The target is a DUF2513 domain-containing protein from Sneathia.

Target sequence: MILDKDLIRQILLYVEENGNDKLPVYNIEIDGYTDEEIKYHFKRLLEADIINGEVVGLQGNKIRFNCLTWYGHEYLDSIRDKGLWEKVKRDIEVYGVKSVTLDIIKAYAEKIIKEKLGI

Starting binder: HKLLDALKEINKVFMAIEIFLILEVEETKQEVKEEESKKKKEEKKEEVKQLKKAAKMMKRMIKIVRKLIKKVEQ

This is the structural model for those sequences.
């Protein structure tokens, strides 16, 4: 199963809205996605230390979470804007995911500087 | 404050790139586990190494940008 980066953003938003430190929340429901898709992406987010939660139940088929980690909050803030997230995804695909280099990073920084400073 | 705005936007973009790469690392690690071909498995492991290197580079760049933001805010 291939990661859907838009589903990632939506899971983070769901956890932010529905999580709390007192009691774990069970299950995540997002229109347009199956439980299997959501569990797959949730597991990747746990592995990345973005969500404070776990996979539980028989055969590890249920998810539960408390909240985003501090790390998760910072990343969600960066991708909360759907337009920016879509642009970053497209730009990385143009350069090649496996070829992200210092040159790509410099090009991004130069573009932003020129736009913000009017150069 | 145009300079500060530019640095904050750079920080957001760099963090978006980093999380993209971190998720690619986790996805490719899962593909390694599911791959049965010895040759393809080794190719995917090499991909994981390169993705981790790129993610580490992004983390270093973000630290630099955040340091610059703090200096400008003073």
């Amino acid at each position: 199963m291939i990661l859907d980066k838009d589903l990632i953003r939506q899971i983070l938003l769901y956890v932010e809205e529905n999580g709390n430190d007192k009691l774990p929340v069970y299950n995540i429901e997002i229109d347009g996605y199956t439980d299997e898709e959501i569990k797959y992406h949730f597991k990747r987010l746990l592995e990345a230390d973005i969500i404070n939660g776990e996979v539980v139940g028989l055969q590890g088929n249920k998810i539960r979470f408390n909240c985003l980690t501090w790390y998760g909050h910072e990343y969600l803030d960066s991708i909360r804007d759907k337009g920016l997230w879509e642009k970053v995804k497209r730009d990385i695909e143009v350069y090649g995911v496996k070829s992200v280099t210092l040159d790509i990073i410099k090009a991004y920084a130069e573009k932003i500087i020129k736009e913000k400073l009017g150069i | 404050h145009k300079l500060l705005d530019a640095l904050k936007e750079i920080n957001k973009v760099f963090m978006a790139i980093e999380i993209f790469l971190i998720l690619e690392v986790e996805e490719t690690k899962q593909e390694v586990k599911e791959e049965e071909s010895k040759k393809k498995k080794e190719e995917k492991k090499e991909e994981v190494k390169q993705l981790k290197k790129a993610a580490k580079m992004m983390k270093r760049m973000i630290k630099i940008v955040r340091k610059l933001i703090k200096k400008v805010e003073q």

All structures and binding outcomes described here were predicted by computation, and none was measured.

## Round 1: F20E/E27V

The binder replacements F20E/E27V underperformed the start in silico and were dropped. F20 had lain against target K5, W85, K89, I92 and V97, while E27 hydrogen-bonded to the backbone of target L3. The variant could not be placed reliably. A charge among F20's largely nonpolar neighbours may have been costly, but neither replacement was tested alone.

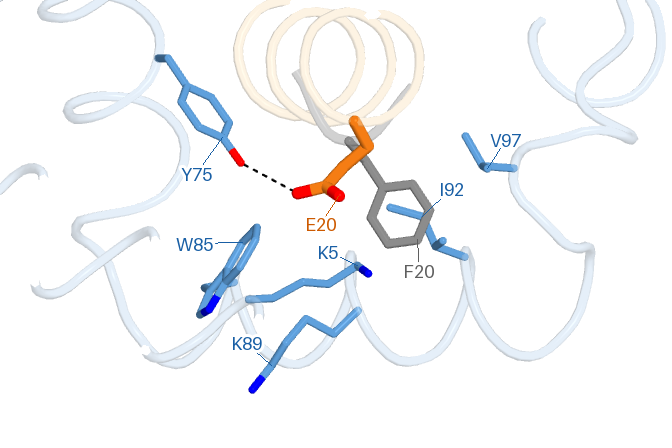
F20E near target K5, W85 and I92, with the old side chain gray, the new one orange and target residues blue. In every panel, a dashed line is a polar contact in that particular model; only those that persist from model to model count as bonds in the text.

## Round 2: M57S

M57S left predicted binding about the same. Methionine had touched target V100, T101, L102 and I105, whereas the short serine found no consistent partner, suggesting that these second-helix contacts were dispensable. The start remained the best design so far.

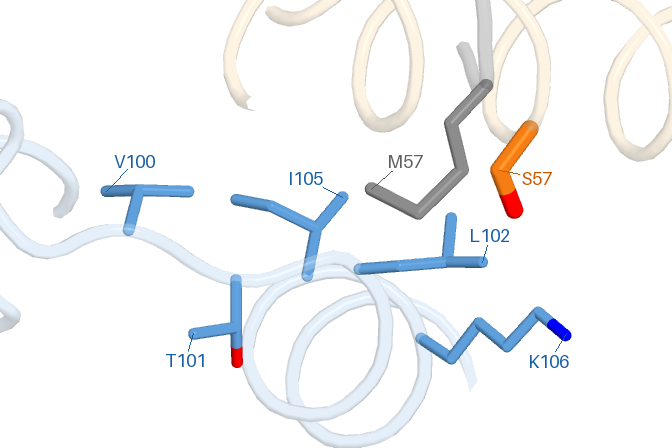
M57S beside target V100, T101, L102 and I105.

## Round 3: I19L

I19L brought a predicted gain and was carried forward. Isoleucine had contacted target I50, Y75 and W85. Leucine met target Y75 and I79, and binder I22 also reached Y75. The two side chains are equal in size, so branching farther from the backbone probably suited this hydrophobic patch.

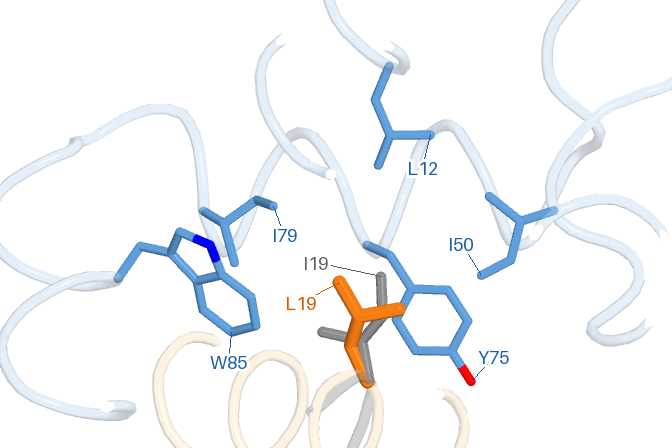
I19L among target I50, Y75, I79 and W85.

## Round 4: A16Y/E27Y

A16Y/E27Y made a far poorer predicted binder than the best design so far. Y16 kept alanine's contacts with target W85 and V88 and added I79, K89 and I92. Y27 hydrogen-bonded to the target backbone at M1 instead of L3. Meanwhile, binder F20 lost target I92 and V97. Crowding at position 16 was a plausible cause, though the two effects could not be separated.

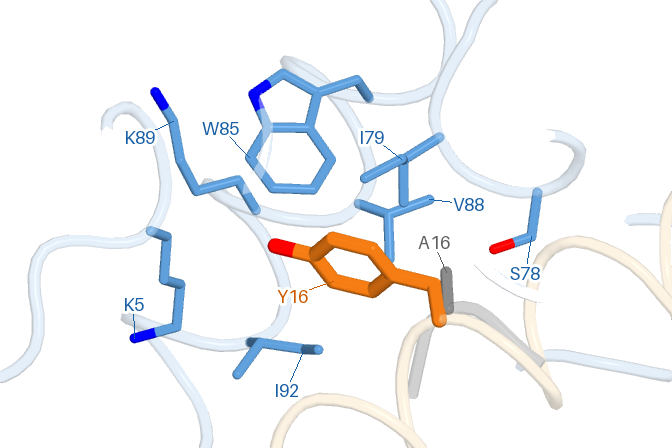
A16Y with target I79, W85, V88, K89 and I92.

## Round 5: L23F

L23F was expected to hurt binding. Leucine had rested against target I8, and phenylalanine additionally reached L3, R44 and L45. However, binder I22 lost target A48 and Y75, suggesting that the ring made room for itself at its neighbour's expense.

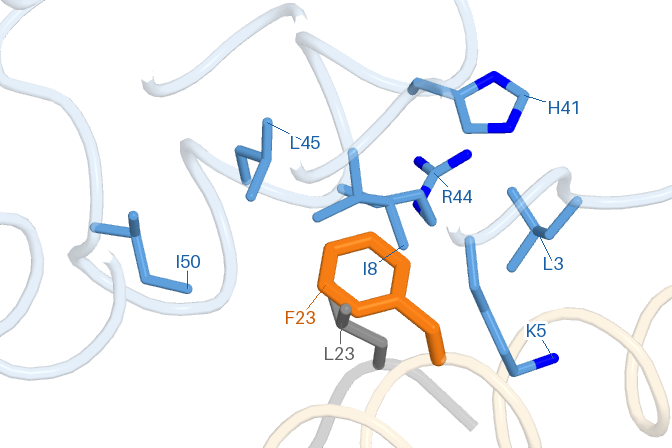
L23F near target L3, I8, R44 and L45.

## Round 6: Q30D/R66I

With Q30D/R66I came a predicted loss. Q30 had leaned on target R44, but the shorter aspartate only grazed Y40 and R44. Isoleucine at position 66 gave up arginine's salt bridge to target E74, and the bridge from binder E47 to target K98 also disappeared. Either replacement could have been responsible.

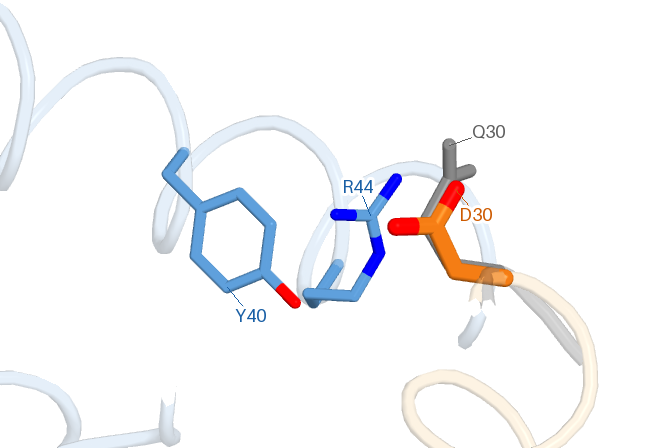
Q30D beside target Y40 and R44.

## Round 7: F20H

F20H underperformed the best design so far in silico. Histidine retained target K5, W85 and I92 but lost K89 and V97. Its more polar ring was probably a poorer match for the nonpolar surfaces of W85 and I92.

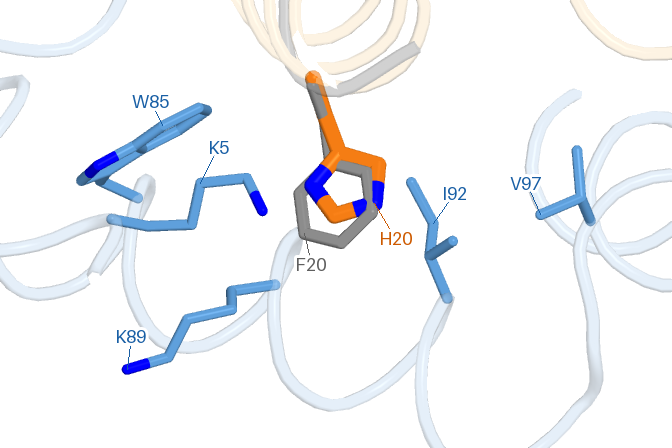
F20H among target K5, W85, K89, I92 and V97.

## Round 8: L19W

L19W produced a large predicted loss. Beyond leucine's partners, target Y75 and I79, tryptophan touched I8, L45, I50 and W85. Yet binder K12, E18 and I22 lost their packing against target L84, Y75 and A48, respectively. The bulky indole may have wedged the helix out of position.

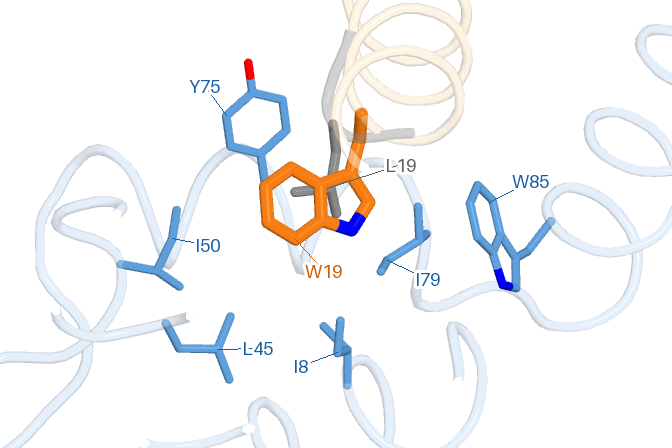
L19W with target I8, L45, I50, Y75, I79 and W85.

## Round 9: F20D

F20D gave a poorer predicted binder. Aspartate formed a salt bridge with target K5 and still touched I92, but lost W85, K89 and V97. Binder E24 also lost its own bridge to K5, so the design apparently sacrificed hydrophobic contact merely to exchange one ion pair for another.

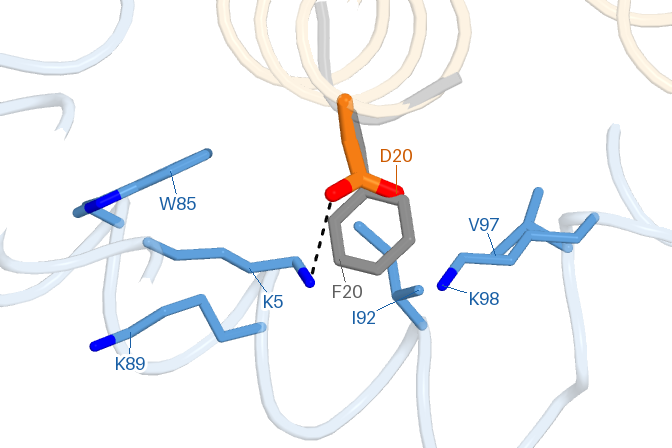
F20D near target K5, W85, I92 and V97.

## Round 10: I17V

I17V was roughly neutral in silico and was not kept. Valine, one carbon smaller, held on to target Y108 but no longer reached I92. That contact seemed to matter little, or was offset by new ones such as binder L23 with target K5.

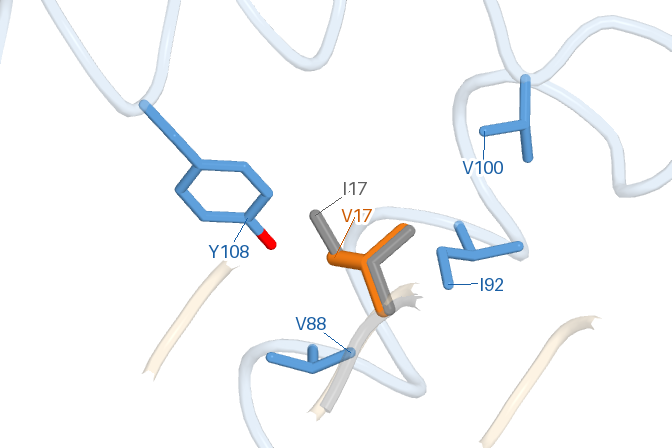
I17V beside target I92 and Y108.

## Round 11: L23E

L23E was expected to hurt binding severely. Like leucine, glutamate touched target I8, and it added a hydrogen bond to that residue's backbone. Binder I22 shifted from target A48 and Y75 to I8 and R44. A charge at this hydrophobic spot likely disturbed how the helix sat, at a cost the hydrogen bond could not repay.

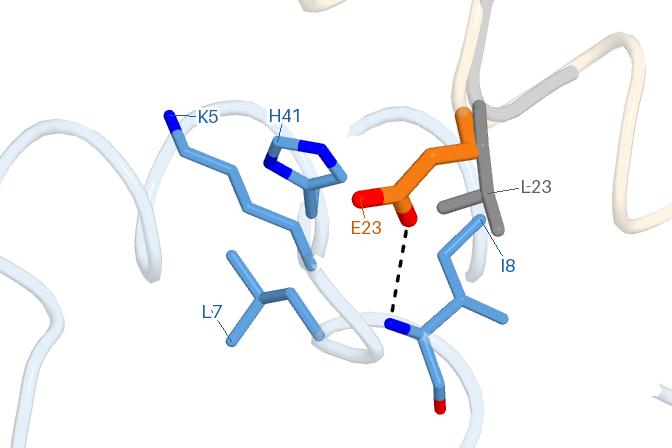
L23E near target K5, I8 and H41, with the old binder superimposed on the new pose.

## Round 12: E47Y

The binder replacement E47Y underperformed in silico. Glutamate had formed a salt bridge with target K98, whereas tyrosine lay against target V97, which binder F20 no longer touched. The charge pair was probably worth more than the ring's new contact.

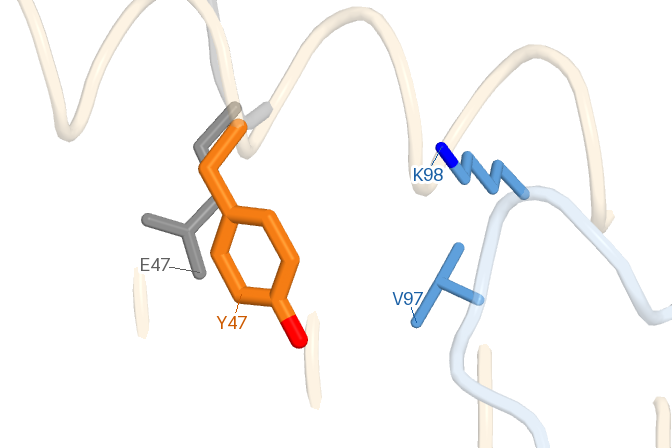
Binder E47Y beside target V97 and K98.

## Round 13: F20I

F20I delivered a large predicted gain and joined I19L in the best design so far. Isoleucine kept target K5, W85 and I92 while releasing K89 and V97. Binder L23 gained target R44 and L45, although binder E24 lost its salt bridge to K5.

Histidine had touched the same residues, and aspartate had brought the same L23 contacts, so contacts alone did not explain the result. A side chain both compact and fully nonpolar may simply have fitted best.

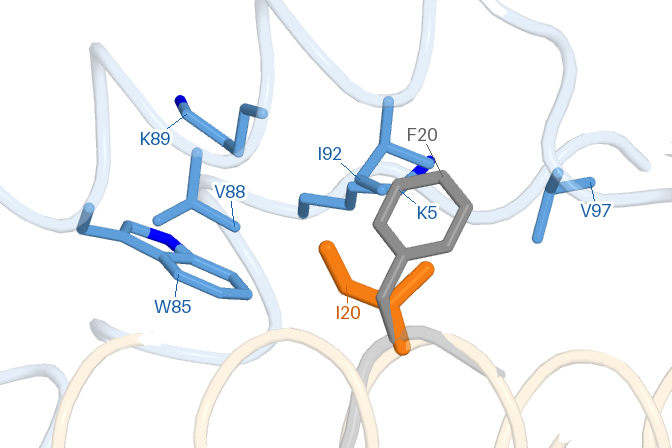
F20I among target K5, W85, K89, I92 and V97.

## Round 14: E27A/M61Q

E27A/M61Q outperformed the best design so far in silico, and both replacements were kept. E27 had touched target L3 and hydrogen-bonded to Y40, while alanine retained only L3. Q61 kept methionine's contact with target L102 but lost I105. Elsewhere, binder E24 gained target L3, and binder M57 gained I105. Alanine's preference for helices may have contributed, but neither replacement could be credited alone.

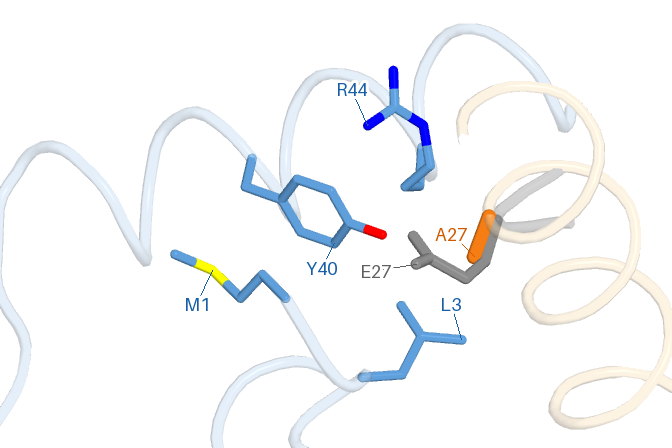
E27A near target L3 and Y40.

## Round 15: I10M

Predicted binding hardly changed with I10M, so isoleucine stayed. Both side chains nestled against target A109, I112 and I113, suggesting that this patch accepted either hydrophobic shape.

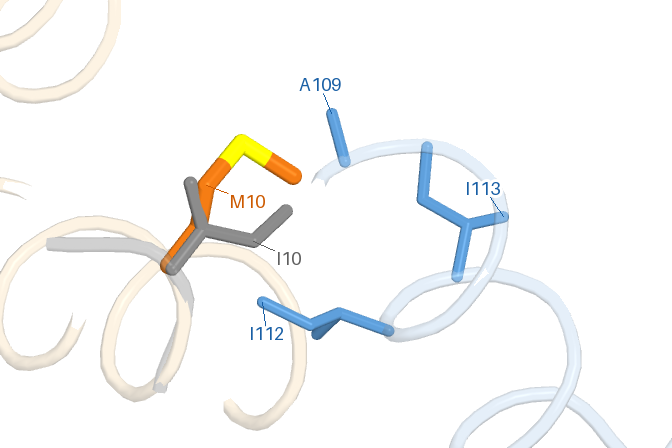
I10M with target A109, I112 and I113.

## Round 16: E26A

E26A was expected neither to help nor to hurt, and was not adopted. Glutamate had sat near the like-charged target E47, whereas alanine touched target R44. Removing a repulsion can improve an interface, but this one may have been weak or screened by water.

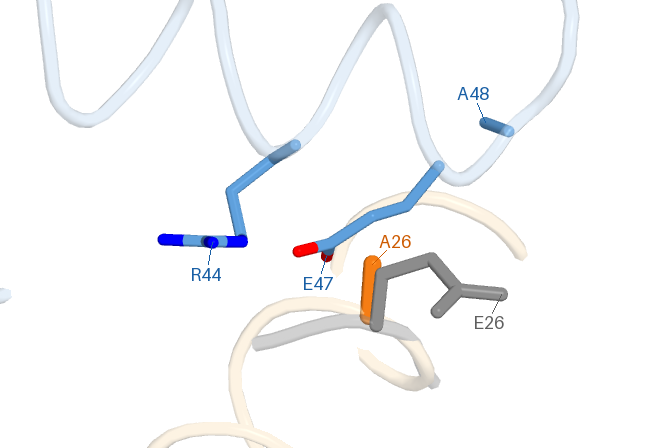
E26A beside target R44, E47 and A48.

## The resulting design

The best design overall carried I19L/F20I/E27A/M61Q and was a far better predicted binder than the start, with a confidently modelled interface.

Final binder: HKLLDALKEINKVFMAIELILILEVEATKQEVKEEESKKKKEEKKEEVKQLKKAAKMMKRQIKIVRKLIKKVEQ

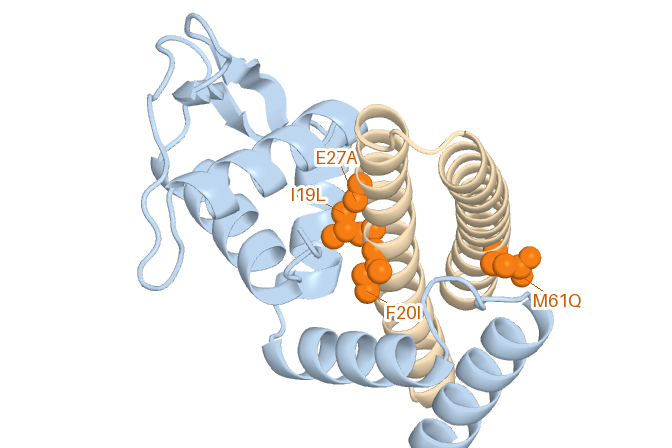
The final complex, with the target pale blue, the binder pale orange and side chains that differ from the start as orange spheres.

The predictions favored a hydrophobic face on the binder's first helix, centred on medium-sized aliphatic side chains: leucine at 19 against target Y75, isoleucine at 20 against W85 and I92, and leucine at 23 against I8 and L45. Binder I10 and I17 extended this face and tolerated similar nonpolar residues. On the second helix, the predictions supported keeping binder E47 paired with target K98.

Evidence was less direct for alanine at binder positions 16 and 27, glutamine at 30 and 61, and arginine at 66, because these were changed only in pairs. The clearest things to avoid were large rings at 19, 20 and 23, polar or acidic residues at 20, and an acidic residue at 23. Across these positions, predicted binding appeared to reward a close nonpolar fit more than reaching additional target residues.